# Substitutions in a nanobody against a protein-tyrosine-phosphatase

The target was a protein-tyrosine-phosphatase from Pseudomonadota.

Target sequence: MRTENAGGGTAVQEQDSITTKSGAKAATHTTKVLFVCMGNICRSPTAHGVFRKMVAEAGLEASVHVESAGTHAYHVGEAPDARAQQAAKRRGVDISDLRARQVGQDDYHDFDLILAMDWENLALLQQQCPRGQKHKLHLLMRFAGEHDAATVPDPYYGGSEGFNTVLDYVEDACQGLIEVVRRRATMYAAA

Starting nanobody (VHH), numbered sequentially: EVQLVESGGGLVQPGGSLTLSCAASGFTVSNAFQAWYRQAPGKKRELVAGITRTGIIFYMDSVKGRFTISRDNAKNSVYLQMNSLRAEDTAVYYCAAQDKDRGGKEYWGQGTLVTVSS

Computed backbone of the complex, before any changes:
């Protein structure tokens, strides 16, 4: 049964406020971005936190919605790995409010950009992605401008330097990504 | 030492076909993830196709139905069969691999040039 839940990342029942706003000319266009790794406790919550901070700093909160999820359910309900939280906090990024969830079928329809950390994440997403939605799936690092890496490596089994590498790559890629979502926000405002 | 060597590139007319090969050494292809990337002049490198350790295959939308990735474990090689080639497929094609047992390090070949032109 389709759940009474609207889009995948939002389990909210108050929908009437949205309809009252559509009576003006401001049909709000929101670009929805989903960051995905395996467990949603290290890489994707780091990307989530970094990007939502950049969205806020760019003044794009009304135009951009950010979530993260995992390809697997091993850690559903858990906060991000303490090491990831610590590394992010040293960079002024607070991810302590985030909780792991698994990618669901609704996510492929509800999100505009679904950004995988590595090739295995991407392959699993594409395997389950409905026909017609696969154009939404990308590797996050395609948006990077400074680092030549194609993937964000999994830091889980490494030392603390792996978490700094995640932040470096994620910050680089998100800097490119913010311009993508800014252009989309501008395009829809002009329509 | 890990090495990936691409071959099979060349000049082909629109509508033609090519088979690219990637010979791997220093690791076993069945234990690693492999992908094909391409880079057209003045453009960023883009993912074309990939195959997981367990044989799950993915393609970018613009090549699906025209390109086929495959892996031959006996020859320790990965292939990209490219059919119905178009001018926009012109690029240097790179083989890439990632072995999770080696810390997730990315390995890249030197590339092979494919030119689609009449």
């Amino acid at each position: 049964m389709r759940t009474e839940n609207a889009g995948g990342g939002t389990a909210v029942q108050e929908q009437d406020s949205i309809t009252t706003k559509s009576g003006a000319k401001a049909a709000t266009h929101t670009t929805k971005v989903l960051f995905v790794c395996m467990g949603n406790i290290c890489r994707s919550p780091t990307a989530h936190g970094v990007f939502r901070k950049m969205v806020a700093e760019a003044g794009l909160e009304a135009s951009v919605h950010v979530e993260s999820a995992g390809t697997h359910a091993y850690h559903v309900g858990e906060a991000p790995d303490a090491r990831a939280q610590q590394a992010a906090k040293r960079r002024g990024v607070d991810i302590s409010d985030l909780r792991a969830r698994q990618v669901g079928q609704d996510d492929y329809h509800d999100f505009d950009l679904i950004l995988a950390m590595d090739w295995e994440n991407l392959a699993l997403l594409q395997q389950q992605c409905p026909r017609g939605q696969k154009h939404k799936l990308h590797l996050l690092m395609r948006f990077a401008g400074e680092h030549d890496a194609a993937t964000v490596p999994d830091p889980y089994y490494g030392g603390s330097e792996g978490f700094n590498t995640v932040l470096d790559y994620v910050e680089d890629a998100c800097q490119g990504l913010i311009e993508v979502v800014r252009r989309r926000a501008t395009m829809y405002a002009a329509a | 030492e890990v090495q990936l060597v691409e071959s099979g590139g060349g000049l082909v007319q629109p509508g033609g076909s090519l088979t690219l090969s990637c010979a791997a050494s220093g690791f076993t292809v069945s234990n690693a993830f492999q992908a094909w990337y391409r880079q057209a002049p003045g453009k960023k490198r883009e993912l074309v196709a990939g195959i997981t350790r367990t044989g799950i295959i993915f393609y970018m939308d613009s090549v699906k139905g025209r390109f086929t990735i495959s892996r031959d474990n006996a020859k320790n090689s990965v292939y990209l069969q490219m059919n119905s080639l178009r001018a926009e497929d012109t690029a240097v094609y790179y083989c890439a691999a990632q072995d999770k047992d080696r810390g997730g390090k990315e390995y890249w070949g030197q590339g092979t040039l494919v030119t689609v032109s009449s």

All structures and binding outcomes described here were computed, and none was measured.

## 1. p.Phe33Arg

The CDR1 substitution p.Phe33Arg was strongly disfavored by the calculation. Binder Phe33 had rested against target Trp119, whereas the arginine design could not be placed reliably. A long, charged side chain probably suited this aromatic surface poorly. The starting sequence remained the baseline.

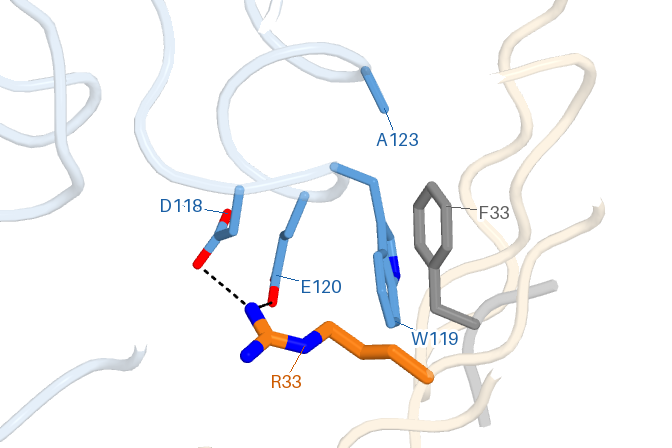
p.Phe33Arg near target Trp119, Glu120 and Ala123, with the old side chain gray, the new one orange and target residues blue. In every panel, a dashed line is a polar contact in that particular model; a bond that most other predictions lack is treated as absent in the text.

## 2. p.Gln34Phe

At the next CDR1 position, p.Gln34Phe was predicted to strengthen binding and became the baseline. Neither residue made consistent contact with the target, so the contacts did not explain the gain. An indirect effect on the loop's shape was possible.

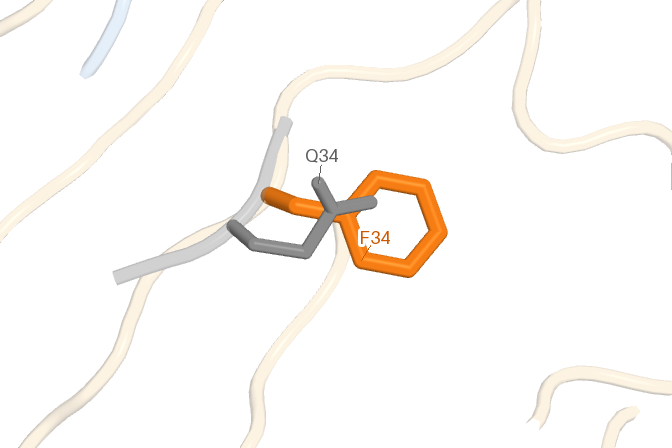
p.Gln34Phe, with no target residue near enough to be drawn.

## 3. p.Tyr59Arg

In CDR2, p.Tyr59Arg was predicted to be harmless but was not retained. Both residues hydrogen-bonded to target Gln126 through their own backbone, which probably explained why such different side chains served equally well.

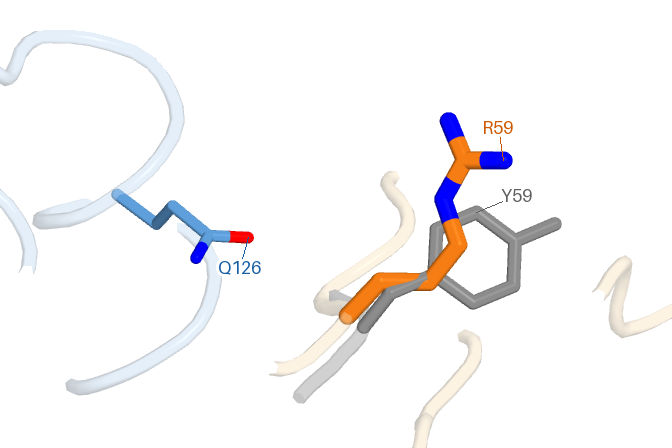
p.Tyr59Arg beside target Gln126.

## 4. p.Phe58Ser + p.Tyr59Arg + p.Gly104Ser

The combination p.Phe58Ser + p.Tyr59Arg + p.Gly104Ser underperformed in silico and was dropped. In CDR2, Phe58 had covered target Leu122, Ala123 and Gln126, but serine reached only Ala123, and Arg59 now merely grazed Gln126. In CDR3, Ser104 made fuller contact with target Pro153. Since Arg59 alone had been tolerated, loss of the Phe58 ring was a plausible cause, though it was not isolated.

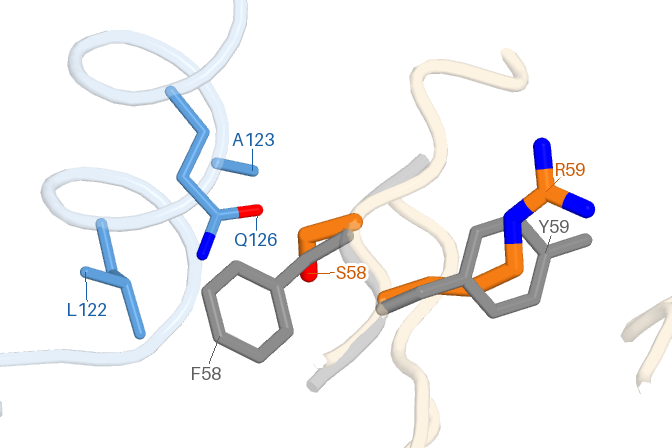
p.Phe58Ser + p.Tyr59Arg with target Leu122, Ala123 and Gln126.

## 5. p.Phe33Ala

The calculation favored p.Phe33Ala, which was carried forward. In the baseline, binder Phe33 had contacted target Trp119, Glu120 and Ala123, and alanine kept only Glu120. Elsewhere, binder Leu47 gained contact with target Leu139, while binder Thr52 and the Arg53 backbone engaged Glu120. Binder Trp108 lost contact with Trp119. Removing the ring may have let the neighboring CDR2 settle against the target helix.

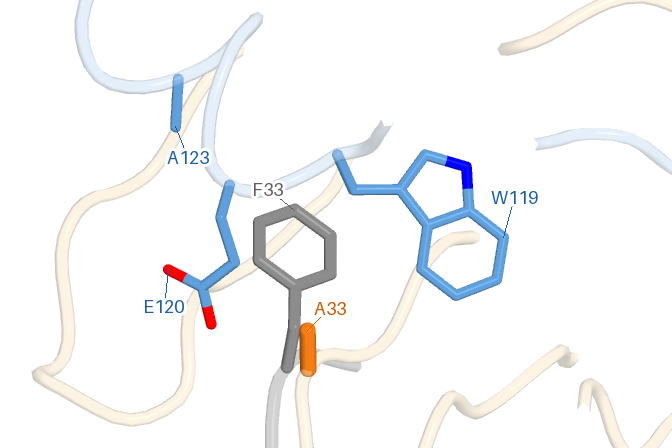
p.Phe33Ala with target Trp119, Glu120 and Ala123.

## 6. p.Lys100Leu

Predicted binding was essentially unchanged by p.Lys100Leu in CDR3, and the baseline stood. Leucine met target Glu120 where lysine had no stable partner, and binder Gly103 formed a main-chain hydrogen bond with target Asp154. Hydrogen bonds from binder Lys44 to target Arg142 and from binder Gln98 to target Thr151 disappeared, perhaps offsetting those gains.

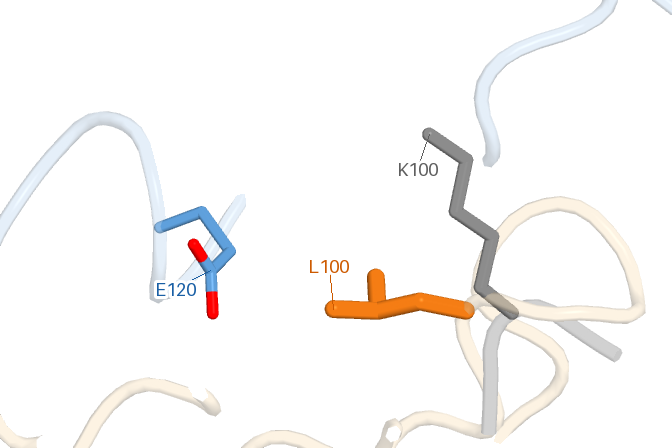
p.Lys100Leu beside target Glu120.

## 7. p.Thr52Ser

The CDR2 substitution p.Thr52Ser was neutral in silico and was not adopted. Threonine had leaned on target Glu120, whereas serine, a methyl group smaller, only brushed Glu120 and Ala123. Binder Ala33 gained contact with target Trp119. The methyl group thus appeared dispensable.

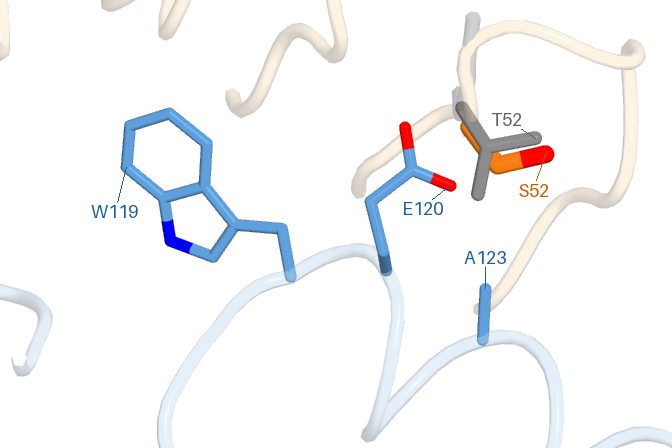
p.Thr52Ser with target Trp119, Glu120 and Ala123.

## 8. p.Ala33Val

The calculation neither favored nor disfavored p.Ala33Val, so alanine stayed. Valine contacted target Trp119 instead of Glu120, and the binder's Arg53 backbone lost its hydrogen bond to Glu120. A little extra bulk seemed to trade a polar contact for a hydrophobic one of similar value.

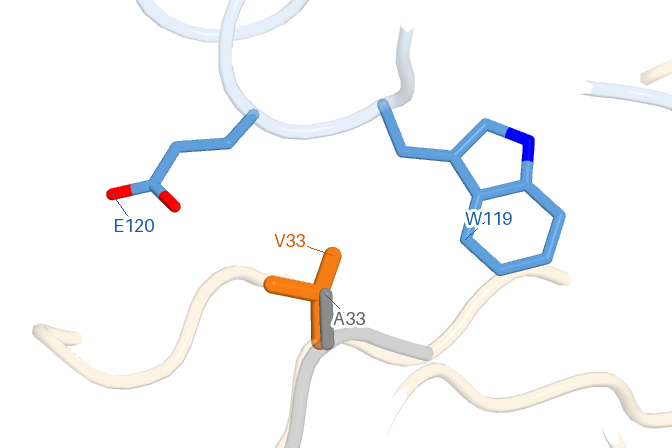
p.Ala33Val with target Trp119 and Glu120.

## 9. p.Ile56Met

The p.Ile56Met design matched the baseline in silico and was set aside. In CDR2, isoleucine had lain against target Ala123, Leu124 and Gln127. Methionine lost Gln127, and the bond between binder Arg53 and target Glu120 also went. Keeping hydrophobic cover over Ala123 and Leu124 was apparently sufficient.

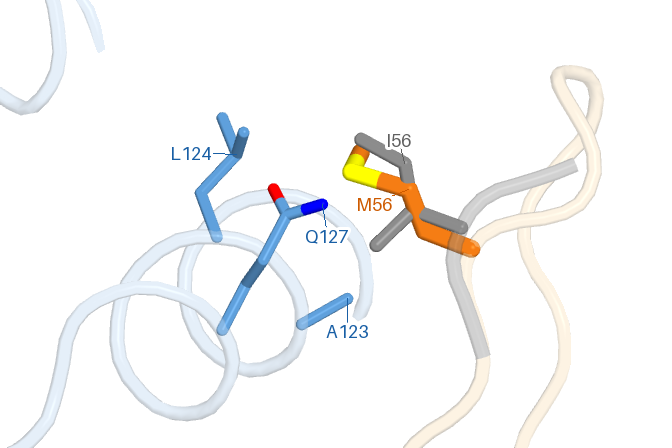
p.Ile56Met with target Ala123, Leu124 and Gln127.

## 10. p.Phe34Leu

Predicted to be harmless, p.Phe34Leu left the baseline in place. Both residues only skimmed target Trp119. Binder Ala33 gained contact with Trp119, while binder Phe58 lost target Gln126. Because leucine matched phenylalanine, which had improved on glutamine, hydrophobicity may have mattered more here than aromaticity.

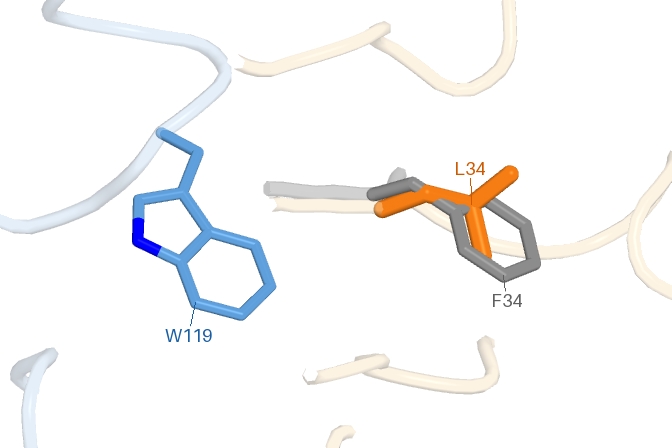
p.Phe34Leu beside target Trp119.

## 11. p.Ala33Tyr

The substitution p.Ala33Tyr was predicted to weaken binding and was discarded. Tyrosine reached target Trp119 as well as Glu120, but binder Leu47, Arg53 and Phe58 lost their respective contacts with target Leu139, Glu120 and Trp119. As with phenylalanine, a large ring here probably kept other parts of the binder from seating.

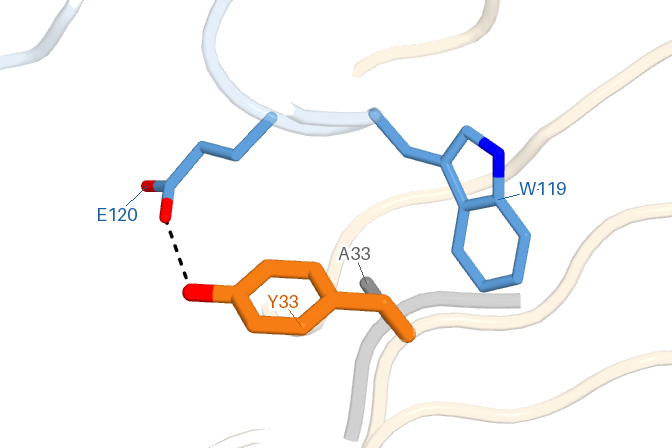
p.Ala33Tyr with target Trp119 and Glu120.

## 12. p.Thr52Ser + p.Arg53Ser + p.Ile57Pro

The CDR2 design p.Thr52Ser + p.Arg53Ser + p.Ile57Pro outperformed the baseline in silico and replaced it. Binder Ser53 kept the backbone hydrogen bond to target Glu120 and added a side-chain bond, its hydroxyl being a natural partner for a carboxylate. Ser52 sat loosely by target Glu120 and Ala123, and Pro57, like isoleucine, hardly reached target Gln126. Binder Ala33 gained target Trp119, while binder Lys44 lost its bond to target Arg142.

Ser52 alone had been neutral. The new hydrogen bond was a plausible source of the gain, but could not be separated from any stiffening of the loop by proline.

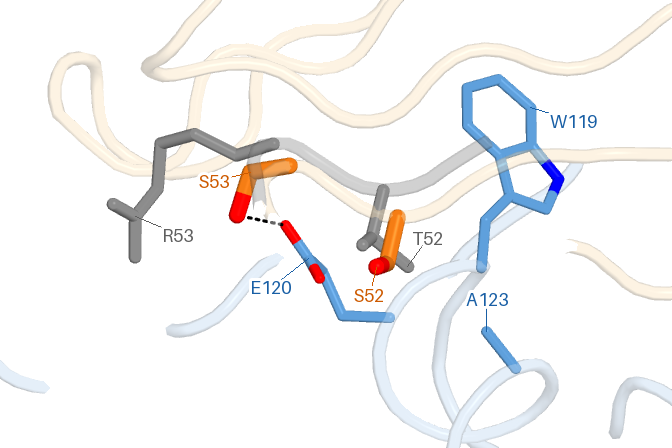
p.Thr52Ser + p.Arg53Ser with target Trp119, Glu120 and Ala123.

## 13. p.Ser52Asp + p.Ile56Leu + p.Glu106Lys

Together, p.Ser52Asp + p.Ile56Leu + p.Glu106Lys were predicted to be very harmful and were rejected. No dependable binding geometry emerged. In the baseline, CDR3 Glu106 had rested on target Ala149 and Ala150 and hydrogen-bonded to Ala150 and Thr151, an acceptor role that a lysine side chain cannot fill. Binder Asp52 may also have repelled target Glu120, and Leu56 may have fitted differently against target Ala123 and Gln127. The individual effects were unresolved.

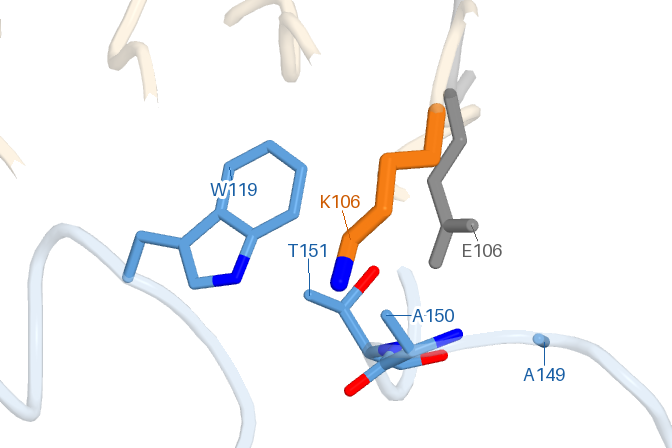
p.Glu106Lys laid onto the earlier design's pose, with target Trp119, Ala149, Ala150 and Thr151.

## 14. p.Gln98Met

In CDR3, p.Gln98Met made little difference to predicted binding and was not kept. Methionine preserved contact with target Trp119 but exchanged glutamine's hydrogen bond to target Thr151 for contact with Asp118. Binder Gly103 gained a main-chain bond with target Asp154, which may have helped to compensate.

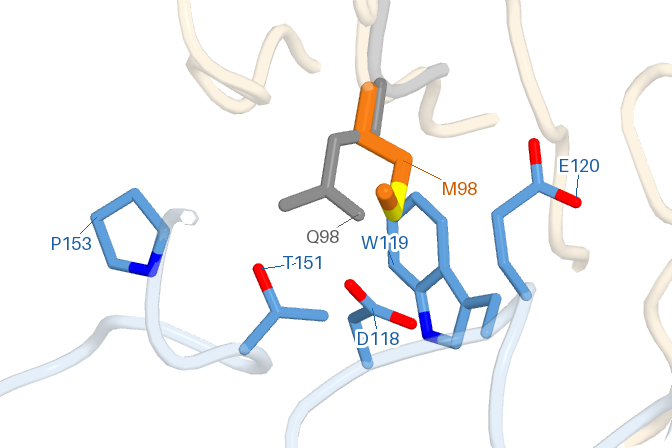
p.Gln98Met with target Asp118, Trp119 and Thr151.

## 15. p.Ile56Leu + p.Phe58Val + p.Gly103Pro

The calculation heavily disfavored p.Ile56Leu + p.Phe58Val + p.Gly103Pro, and the baseline held. The modelled complex was too uncertain to assign contacts. Binder Ile56 and Phe58 had together covered target Trp119, Leu122, Ala123, Gln126 and Gln127, while Gly103 lay just within reach of target Pro153 and Asp154. Valine may have left part of the helix uncovered, and proline may have distorted CDR3, but no single cause was established.

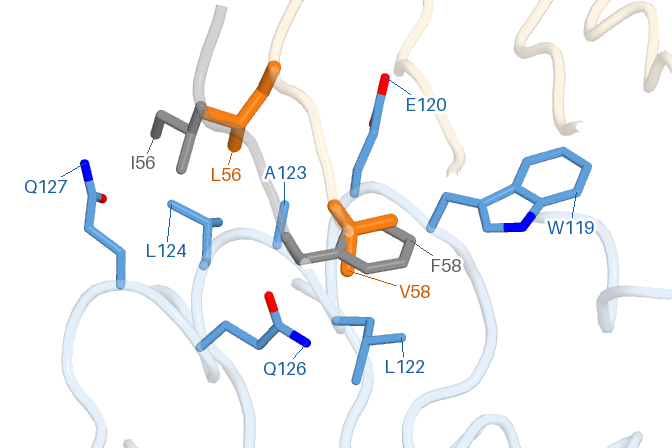
p.Ile56Leu + p.Phe58Val with target Trp119, Leu122, Ala123, Gln126 and Gln127.

## 16. p.Phe58Met

On its own, p.Phe58Met was predicted to weaken binding greatly, so phenylalanine stayed. Methionine still contacted target Leu122, Ala123 and Gln126 but missed Trp119, and binder Ser53 lost its backbone bond to target Glu120. A flexible hydrophobic chain apparently could not replace the broad, rigid ring.

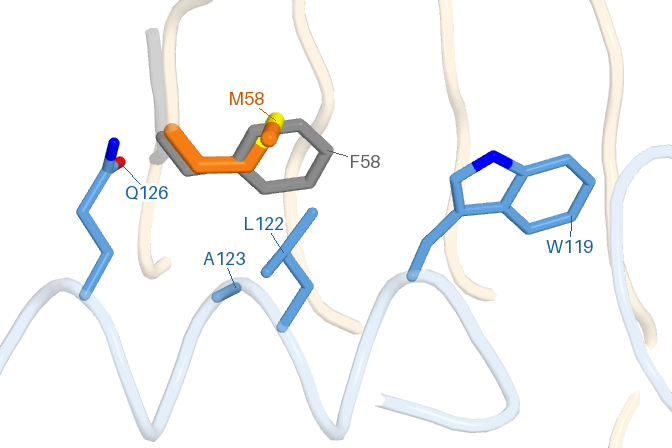
p.Phe58Met with target Trp119, Leu122, Ala123 and Gln126.

## 17. p.Ala33Ile + p.Phe34Val + p.Ser52Asn

The design p.Ala33Ile + p.Phe34Val + p.Ser52Asn underperformed in silico and was not carried forward. Binder Ile33 retained target Trp119 and Glu120, Val34 made no lasting contact, and Asn52 hydrogen-bonded to Glu120. However, binder Ser53 lost its bonds to Glu120, and binder Ile56 lost target Ala123. Added bulk at positions 33 and 52 may have displaced CDR2, although Val34 could also have contributed.

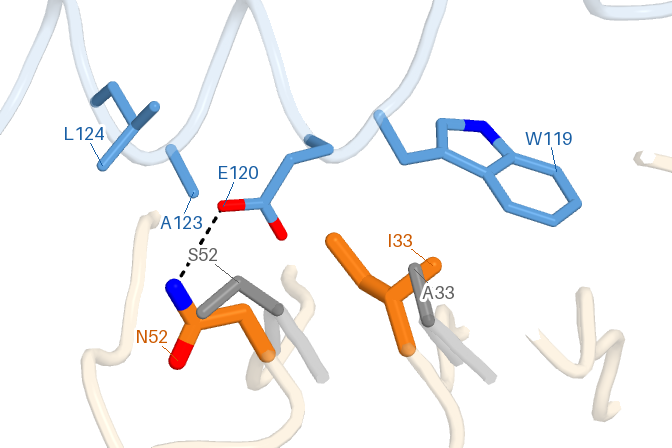
p.Ala33Ile + p.Ser52Asn with target Trp119, Glu120, Ala123 and Leu124.

## Final design and predicted preferences

Design 12 was the best overall, differing from the start by p.Phe33Ala + p.Gln34Phe + p.Thr52Ser + p.Arg53Ser + p.Ile57Pro. It far outperformed the starting nanobody in silico, and its interface was predicted with confidence.

Final sequence: EVQLVESGGGLVQPGGSLTLSCAASGFTVSNAAFAWYRQAPGKKRELVAGISSTGIPFYMDSVKGRFTISRDNAKNSVYLQMNSLRAEDTAVYYCAAQDKDRGGKEYWGQGTLVTVSS

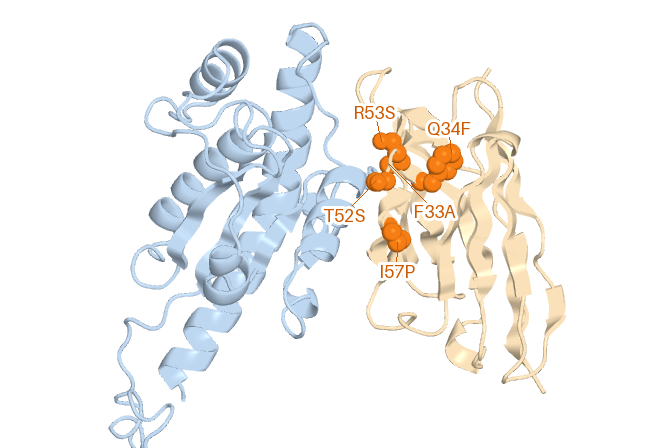
The whole final complex, with the target pale blue, the binder pale orange and side chains that differ from the start as orange spheres.

The predictions favored a binder that surrounded target Trp119 and covered the adjoining helix face. This called for phenylalanine at binder position 58, a hydrophobic isoleucine or methionine at 56, and a small alanine or valine at 33. Phenylalanine or leucine was preferred at 34 despite minimal contact. Ser53, hydrogen-bonded to target Glu120, was favored in combination with Ser52 and Pro57.

In the final model, binder Tyr37 also engaged Trp119, Arg45 formed a salt bridge with target Asp148, and Glu106 held the target loop from Ala149 to Thr151, although none was varied alone. Binder positions 59, 98 and 100 tolerated the replacements tried.

The calculations argued against arginine or aromatic rings at 33 and against removing the ring at 58. They also disfavored the combinations that put aspartate or asparagine at 52, proline at 103 or lysine at 106. Added contact at a substituted residue was no guarantee of a predicted gain when other contacts were lost.